Side-chain substitutions in a minibinder against Adeg_2129

The target is the bacterial nucleoid-associated protein Adeg_2129.

Target sequence: MDWGKMMRQVQKLQSELAKLQEELGNRTTEATAGGGMVKAVVNGRQELVSLEIKPEAVDPEEVELLQDMILAAVNEALRQAREMVAQEMGRLTGGLGIPGLV

Starting binder sequence: MSIPELKEELLETILEAIKAFKEEILKTATGDPESAKAAKKKKDETSAKIDKLEAELEAAIKAEQ

Modelled complex:
């Protein structure tokens, strides 16, 4: 591959990375816990976007159970977000024959 | 620097910037803000070097005319 073709390819990849960074920062993942009692939504920047708690999950005598459901939902949503970013990065950079790319 | 040398250095520097940008995105997603910040700094530094090399390459090409 000549320098001109390689330069165009790496410049396109730079543009695609900028688009991916913006898109992934706004893209969300979600998870539930307690059979749907708690739902957490996060984005690719590791930010909690929303937390939904059904009224049925709120019991003053069972606060620790609610806390556990929130932790489970949030941590799973965060795990899914990390996987989403890794998958999209692998898709964008995988299979490219660009020397020196890590 | 000669035109071939400038072209080689520019490509290598762009690849370096791409690696840093990839690292910034991945480290942001893992909740490692210090690593993400370091990768962003490296990306910004290599971007500045790219601008300089592009100007040098353009000037070298113009000087051969």
């Amino acid at each position: 591959m000549d320098w001109g073709k390689m330069m165009r390819q790496v410049q396109k990849l730079q543009s695609e990375l900028a688009k991916l960074q913006e898109e992934l920062g706004n893209r969300t993942t979600e998870a539930t816990a307690g059979g749907g009692m708690v739902k957490a939504v996060v984005n690719g920047r590791q930010e909690l976007v929303s937390l939904e708690i059904k009224p049925e999950a709120v019991d003053p005598e069972e606060v620790e159970l609610l806390q556990d459901m929130i932790l489970a939902a949030v941590n799973e949503a965060l795990r899914q977000a990390r996987e989403m970013v890794a998958q999209e990065m692998g898709r964008l950079t995988g299979g490219l024959g660009i020397p020196g790319l890590v | 620097m000669s035109i071939p040398e400038l072209k080689e250095e520019l490509l290598e520097t762009i690849l370096e910037a791409i690696k840093a940008f990839k690292e910034e995105i991945l480290k942001t997603a893992t909740g490692d803000p210090e690593s993400a910040k370091a990768a962003k700094k490296k990306k910004d530094e290599t971007s500045a070097k790219i601008d300089k090399l592009e100007a040098e390459l353009e000037a070298a090409i113009k000087a051969e005319q």

All the structures and binding outcomes here are computed predictions, and none has been measured.

Glu24, in the binder's first helix, hydrogen-bonds to target Gln21. Would Glu24 to Lys help or hurt the predicted interaction? It hurts badly, and the mutant cannot be placed reliably on the target. Lysine reverses the charge and cannot accept a hydrogen bond, either of which may matter.

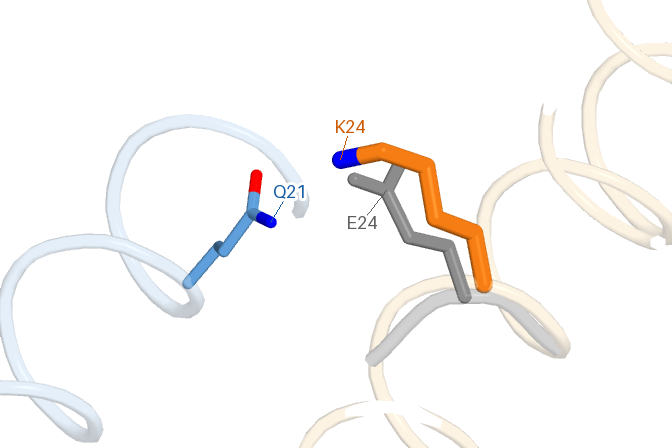
Binder Glu24 to Lys beside target Gln21, with the old side chain gray, the new one orange and the target blue. Only one of the repeated predictions is pictured each time, with dashes for its possible hydrogen bonds; some don't hold up in repeat predictions, and the text doesn't count them.

Binder Leu15 rests against target Val10. Is predicted binding lower or higher after Leu15 to Phe? Lower. The ring keeps Val10 and reaches target Met6 and Ile98, so the contacts alone do not explain the drop. Perhaps a rigid ring fits awkwardly here.

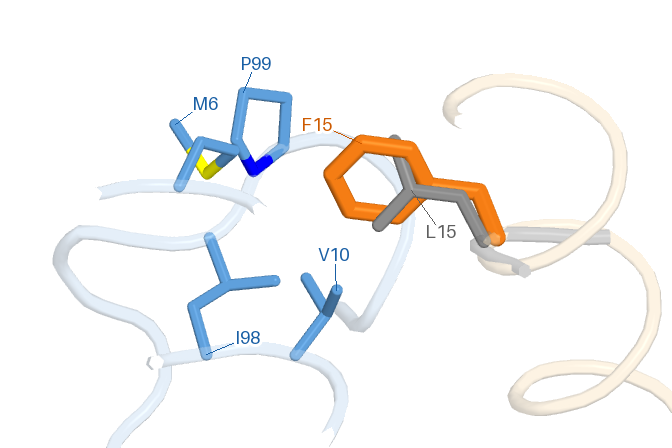
Binder Leu15 to Phe, with target Met6, Val10, Ile98 and Pro99.

Binder Leu10 touches target Met7, while binder Lys22 lies against target Met89 and hydrogen-bonds to the backbone of Val102. Would Leu10 to Phe together with Lys22 to His leave binding unaffected? No, predicted binding drops steeply, leaving no trustworthy pose. Histidine may be too short to reach that backbone, but we cannot separate the two substitutions.

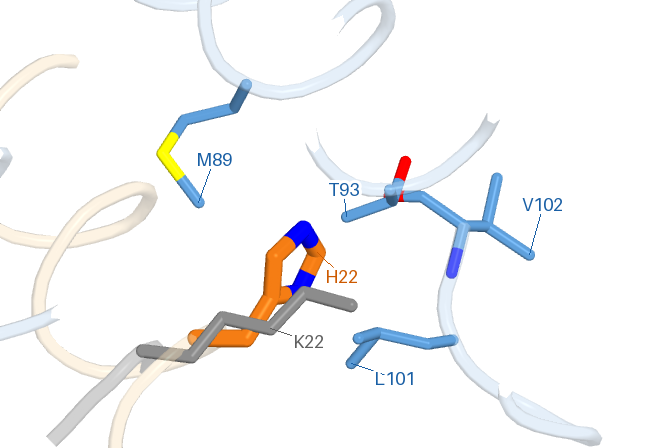
Binder Lys22 to His, with target Met89, Thr93, Leu101 and Val102.

Midway along the helix, binder Ile18 nestles among target Val10, Leu13, Gln14 and Leu101. How does binding shift, if at all, with Ile18 to Arg? The prediction shifts far downward, and the arrangement of the complex becomes uncertain. This largely nonpolar site probably cannot house a long, charged side chain.

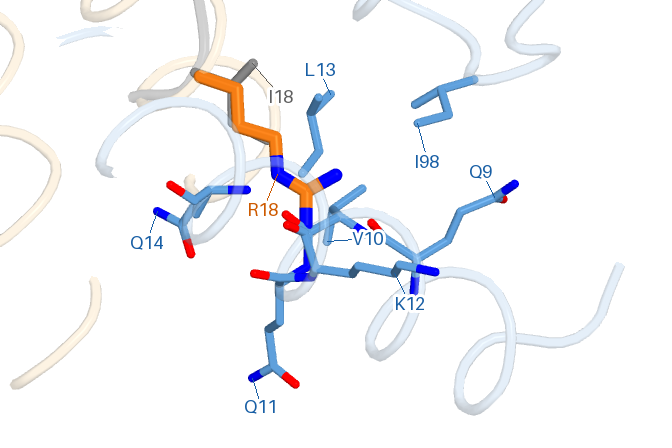
Binder Ile18 to Arg, laid onto the earlier pose near target Val10, Leu13, Gln14 and Ile98.

Binder Lys7 lies against target Trp3 and makes a backbone hydrogen bond to it. Does Lys7 to Ile bring stronger binding than the running best, still the starting design? No, predicted binding weakens greatly, with no dependable pose. Lysine's flexible stem may follow the tryptophan ring in a way that branched isoleucine cannot.

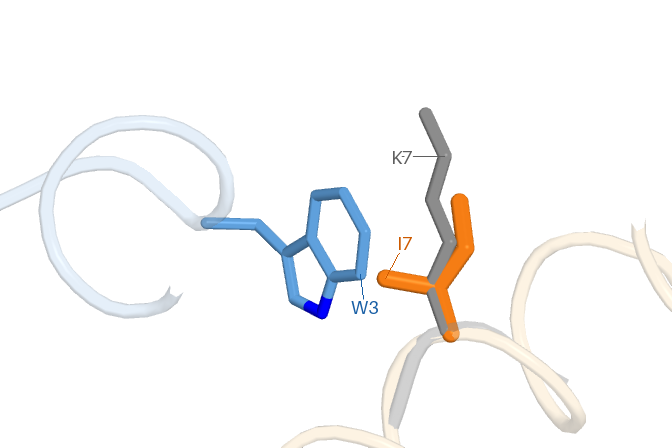
Binder Lys7 to Ile, laid onto the earlier pose beside target Trp3.

Binder Phe21 covers target Leu17, Ala18 and Gln21. Does the Phe21 to Tyr mutant hold on more tightly? Seemingly not; its predicted grip loosens. Tyrosine keeps those neighbours and adds a hydrogen bond to Gln21, which may not repay the cost of drawing its hydroxyl out of water.

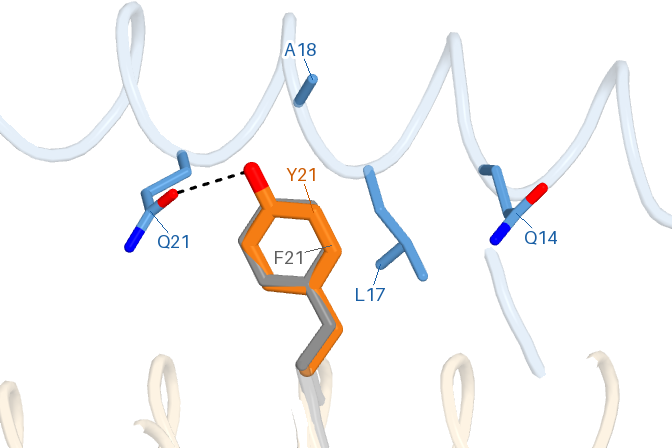
Binder Phe21 to Tyr, with target Gln14, Leu17, Ala18 and Gln21.

Binder Leu11 sits among target Trp3, Met6, Met7 and Val10. Would Leu11 to Asp help or hurt? It hurts the predicted interaction severely, and no convincing complex emerges. Aspartate likely gives up hydrophobic packing while bringing a charge into an oily patch.

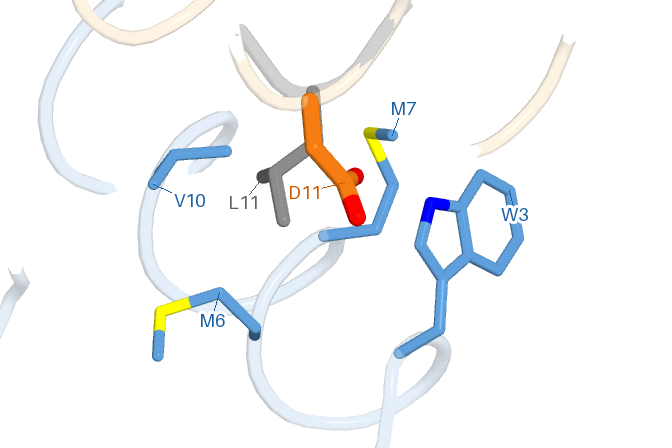
Binder Leu11 to Asp, laid onto the earlier pose among target Trp3, Met6, Met7 and Val10.

Return to binder Glu24 and its hydrogen bond to target Gln21. Is computed binding lower or higher after Glu24 to Trp? Lower. Tryptophan leans on Gln21, and binder Thr28 takes over the hydrogen bonding. Among other shifts, binder Lys7 loses its bond to target Trp3, which suggests that the bulky ring unsettles distant parts of the interface.

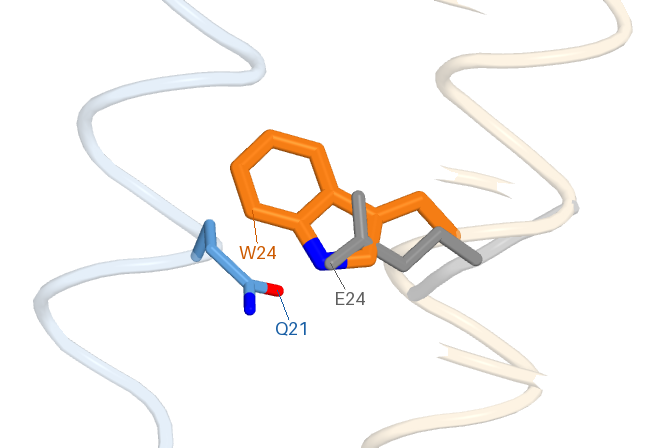
Binder Glu24 to Trp, with target Gln21.

Near the helix's end, binder Ala29 touches target Val85, and its backbone hydrogen-bonds to target Gln46. Is it true that Ala29 to Ile leaves binding unaffected? No, predicted binding falls sharply, and the binder's placement is in doubt. There may be room for little more than a methyl group.

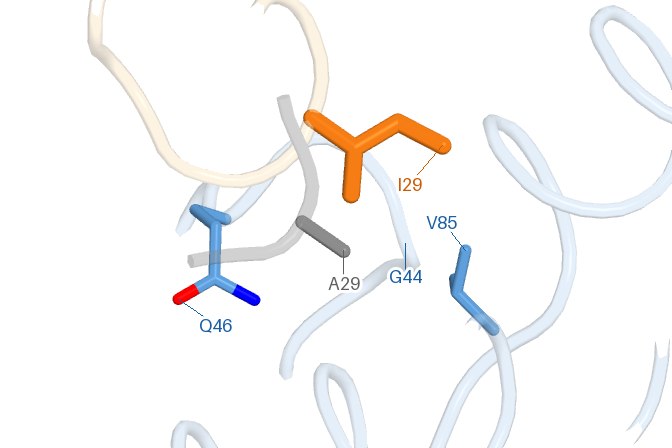
Binder Ala29 to Ile, with target Gly44, Gln46 and Val85.

Stay with binder Ala29, against target Gln46 and Val85. Can you tell how binding shifts with Ala29 to Lys? It shifts far downward in the prediction, again without a reliable pose. A branched side chain and a flexible one both fare poorly, pointing to size as the likely problem.

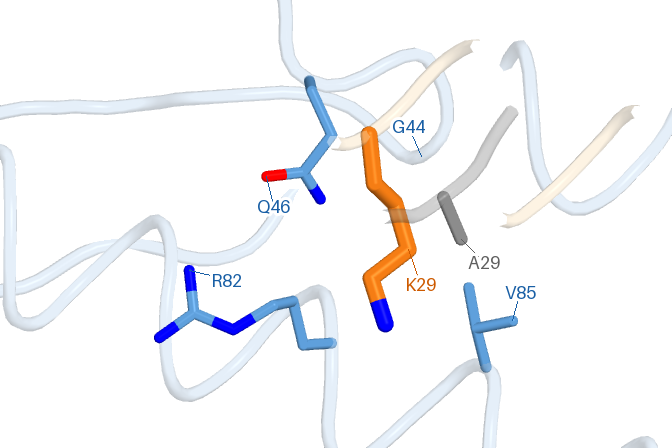
Binder Ala29 to Lys, with target Gly44, Gln46, Arg82 and Val85.

Binder Ile18, you recall, contacts target Val10, Leu13, Gln14 and Leu101. Does Ile18 to Val bring stronger binding than the running best? Yes, stronger binding is predicted, and this mutant becomes the running best. Valine lets go of Val10 but keeps the rest. Binder Ile25 gains target Leu20, while binder Leu11 and Ile14 lose target Val10 and Gln14 respectively. A smaller nonpolar residue may let the helix settle more comfortably.

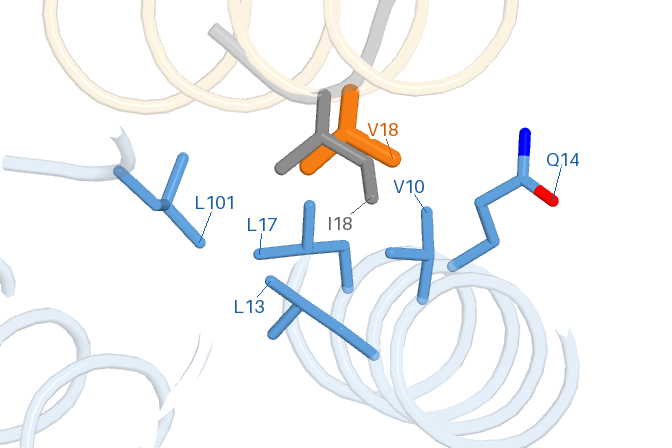
Binder Ile18 to Val, with target Val10, Leu13, Gln14, Leu17 and Leu101.

Binder Lys22 reaches along target Met89 to bond with the backbone of Val102. Does the Lys22 to Phe mutant hold the target more tightly? Seemingly not; its modelled grip loosens greatly, and its position is unresolved. A ring could offer packing, but probably cannot replace lysine's charged, hydrogen-bonding tip.

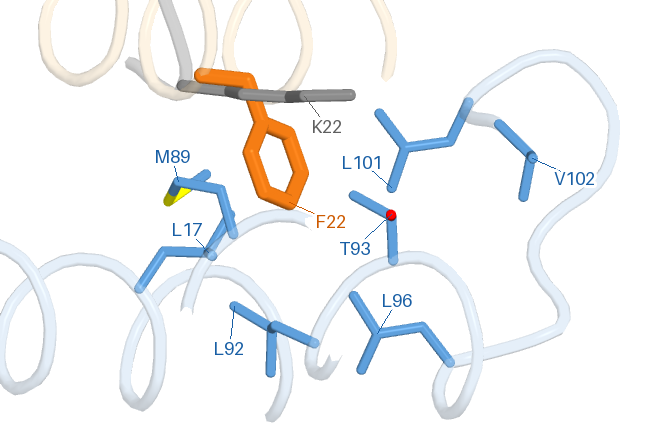
Binder Lys22 to Phe, with target Met89, Thr93, Leu101 and Val102.

Binder Lys7 still touches and bonds to target Trp3. With Val18 now in the binder, would Lys7 to Ile help or hurt? It hurts predicted binding badly once more, giving no credible pose. Whatever lysine supplies here, the substitution at position 18 apparently does not replace it.

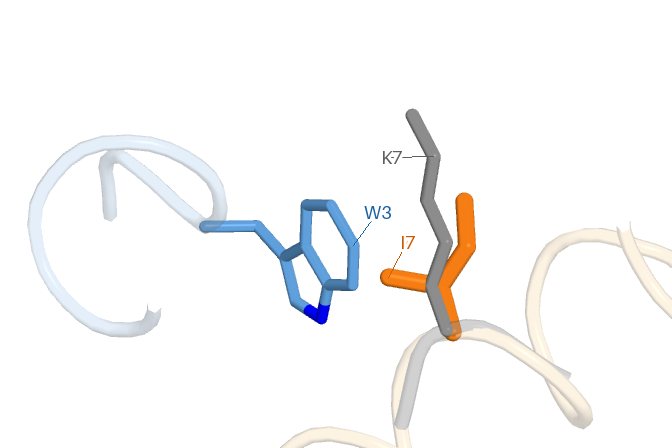
Binder Lys7 to Ile, overlaid on the earlier design's pose next to target Trp3.

Binder Thr30 meets target Arg82 at the end of the helix. Is predicted binding lower or higher after Thr30 to Asp? Higher, so Asp30 joins Val18 in the running best. Aspartate stays against Arg82, and binder Ile25 and Thr28 both pick up target Leu24. Attraction between opposite charges is a plausible reason, though no salt bridge is seen.

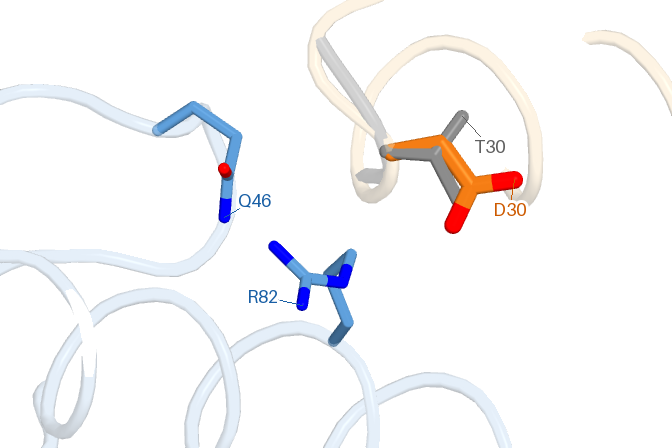
Binder Thr30 to Asp, with target Gln46 and Arg82.

Consider binder Leu15 again, beside target Val10. Is it true that Leu15 to Met leaves binding unaffected? Yes, the prediction is essentially unchanged, and the running best keeps leucine. Methionine adds target Ile98 and Leu101 to its contact with Val10, but the cost of ordering a flexible chain may cancel the gain.

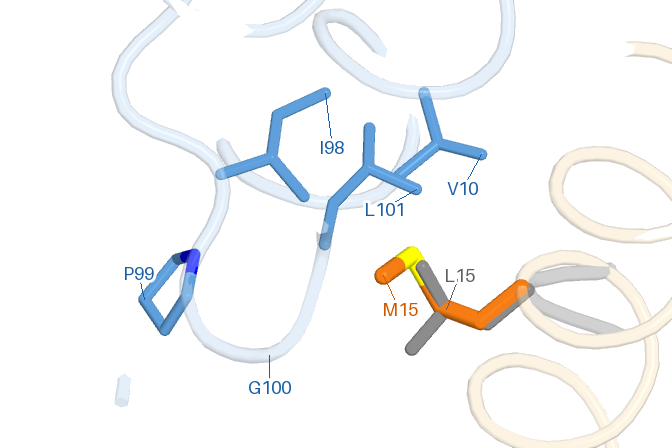
Binder Leu15 to Met, with target Val10, Ile98 and Leu101.

Binder Ile14 touches target Met7 and Val10, sharing the latter with binder Leu15. How does binding shift, if at all, with Ile14 to Ala plus Leu15 to Ile? Predicted binding shifts upward, and both substitutions enter the running best. Ala14 keeps only Met7, Ile15 trades Val10 for target Ile98, and binder Val18 now reaches Val10. Less bulk may allow a closer fit, though neither substitution can take the credit alone.

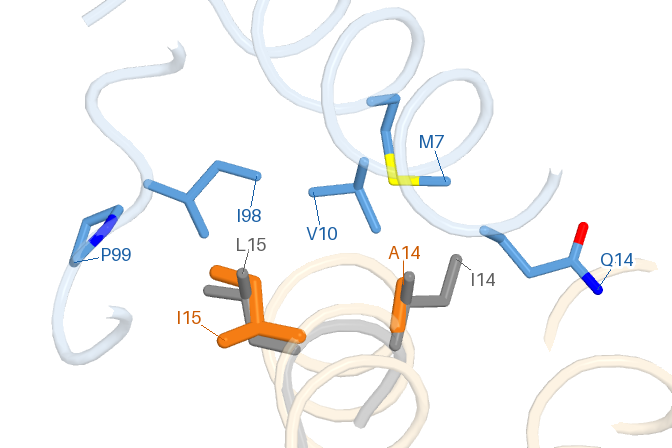
Binder Ile14 to Ala and Leu15 to Ile, with target Met7, Val10, Gln14 and Ile98.

Binder Ile25 now lies among target Leu17, Leu20, Gln21, Leu24 and Met89. Does Ile25 to Asn bring stronger binding than the running best? No, computed binding is far weaker. Asparagine hydrogen-bonds to Gln21 and still touches Met89, but it loses the leucines, and binder Glu24 loses its own bond to Gln21. A polar contact seems poor compensation for that hydrophobic packing.

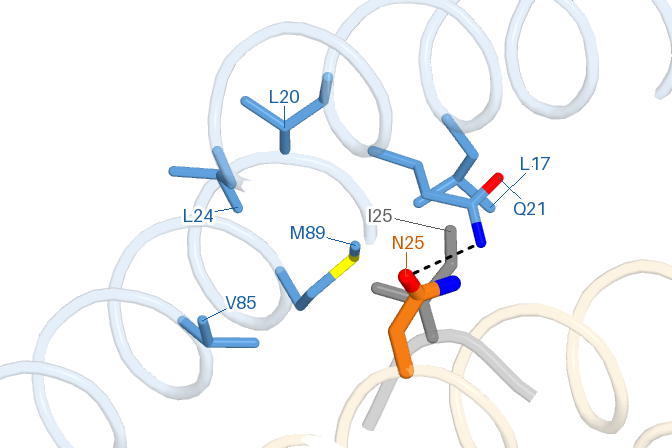
Binder Ile25 to Asn, with target Leu17, Leu20, Gln21, Leu24 and Met89.

Binder Ala14 touches target Met7, and binder Glu24 bonds to target Gln21. Does a mutant with Ala14 to Pro and Glu24 to Trp hold on more tightly? Seemingly not; its predicted grip is far looser, with no reliable complex. Proline tends to break helices, and this tryptophan was unfavorable earlier, so both may contribute.

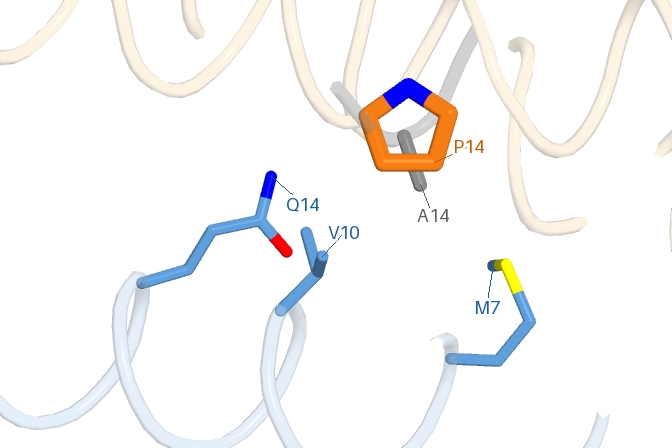
Binder Ala14 to Pro, with target Met7, Val10 and Gln14.

The best design overall carries Ile14 to Ala, Leu15 to Ile, Ile18 to Val and Thr30 to Asp. It ranks far above the start, and its interface is predicted with confidence.

Final binder sequence: MSIPELKEELLETAIEAVKAFKEEILKTADGDPESAKAAKKKKDETSAKIDKLEAELEAAIKAEQ

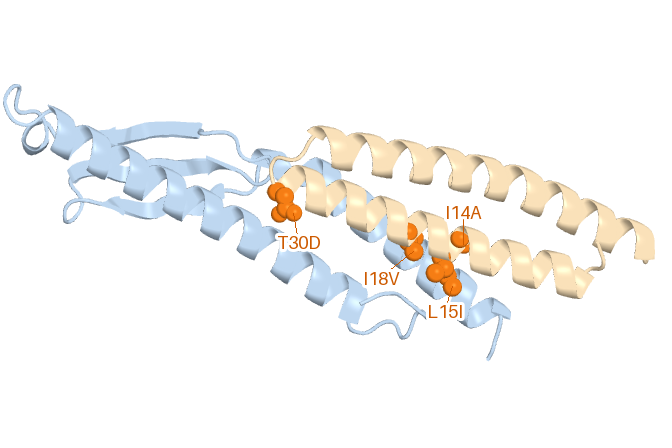
The final complex, with the target pale blue, the binder pale orange and the side chains that differ from the start as orange spheres.

So what does this target want from a binder? The predictions favor a helix with a largely nonpolar face: Leu11 against target Trp3, Met6 and Met7, Val18 against Val10 and Leu13, Phe21 over Leu17 and Ala18, and Ile25 among the target's leucines and Met89. They favor modest size, with valine at binder position 18, alanine at 29, and Ala14 paired with Ile15. Around that face they prefer Lys7 by target Trp3, Lys22 reaching the backbone of target Val102, and Glu24 bonded to target Gln21. Binder Asp30 is also favored, although its contact with target Arg82 does not persist in the final model.

The same predictions argue against charged or polar replacements at binder positions 11, 18 and 25, aromatic rings at 15, 22 and 24, tyrosine at 21, isoleucine at 7, lysine at 24, larger residues at 29, and probably proline within the helix. Extra contacts alone do not reliably raise predicted binding; the fit of each side chain appears to matter more.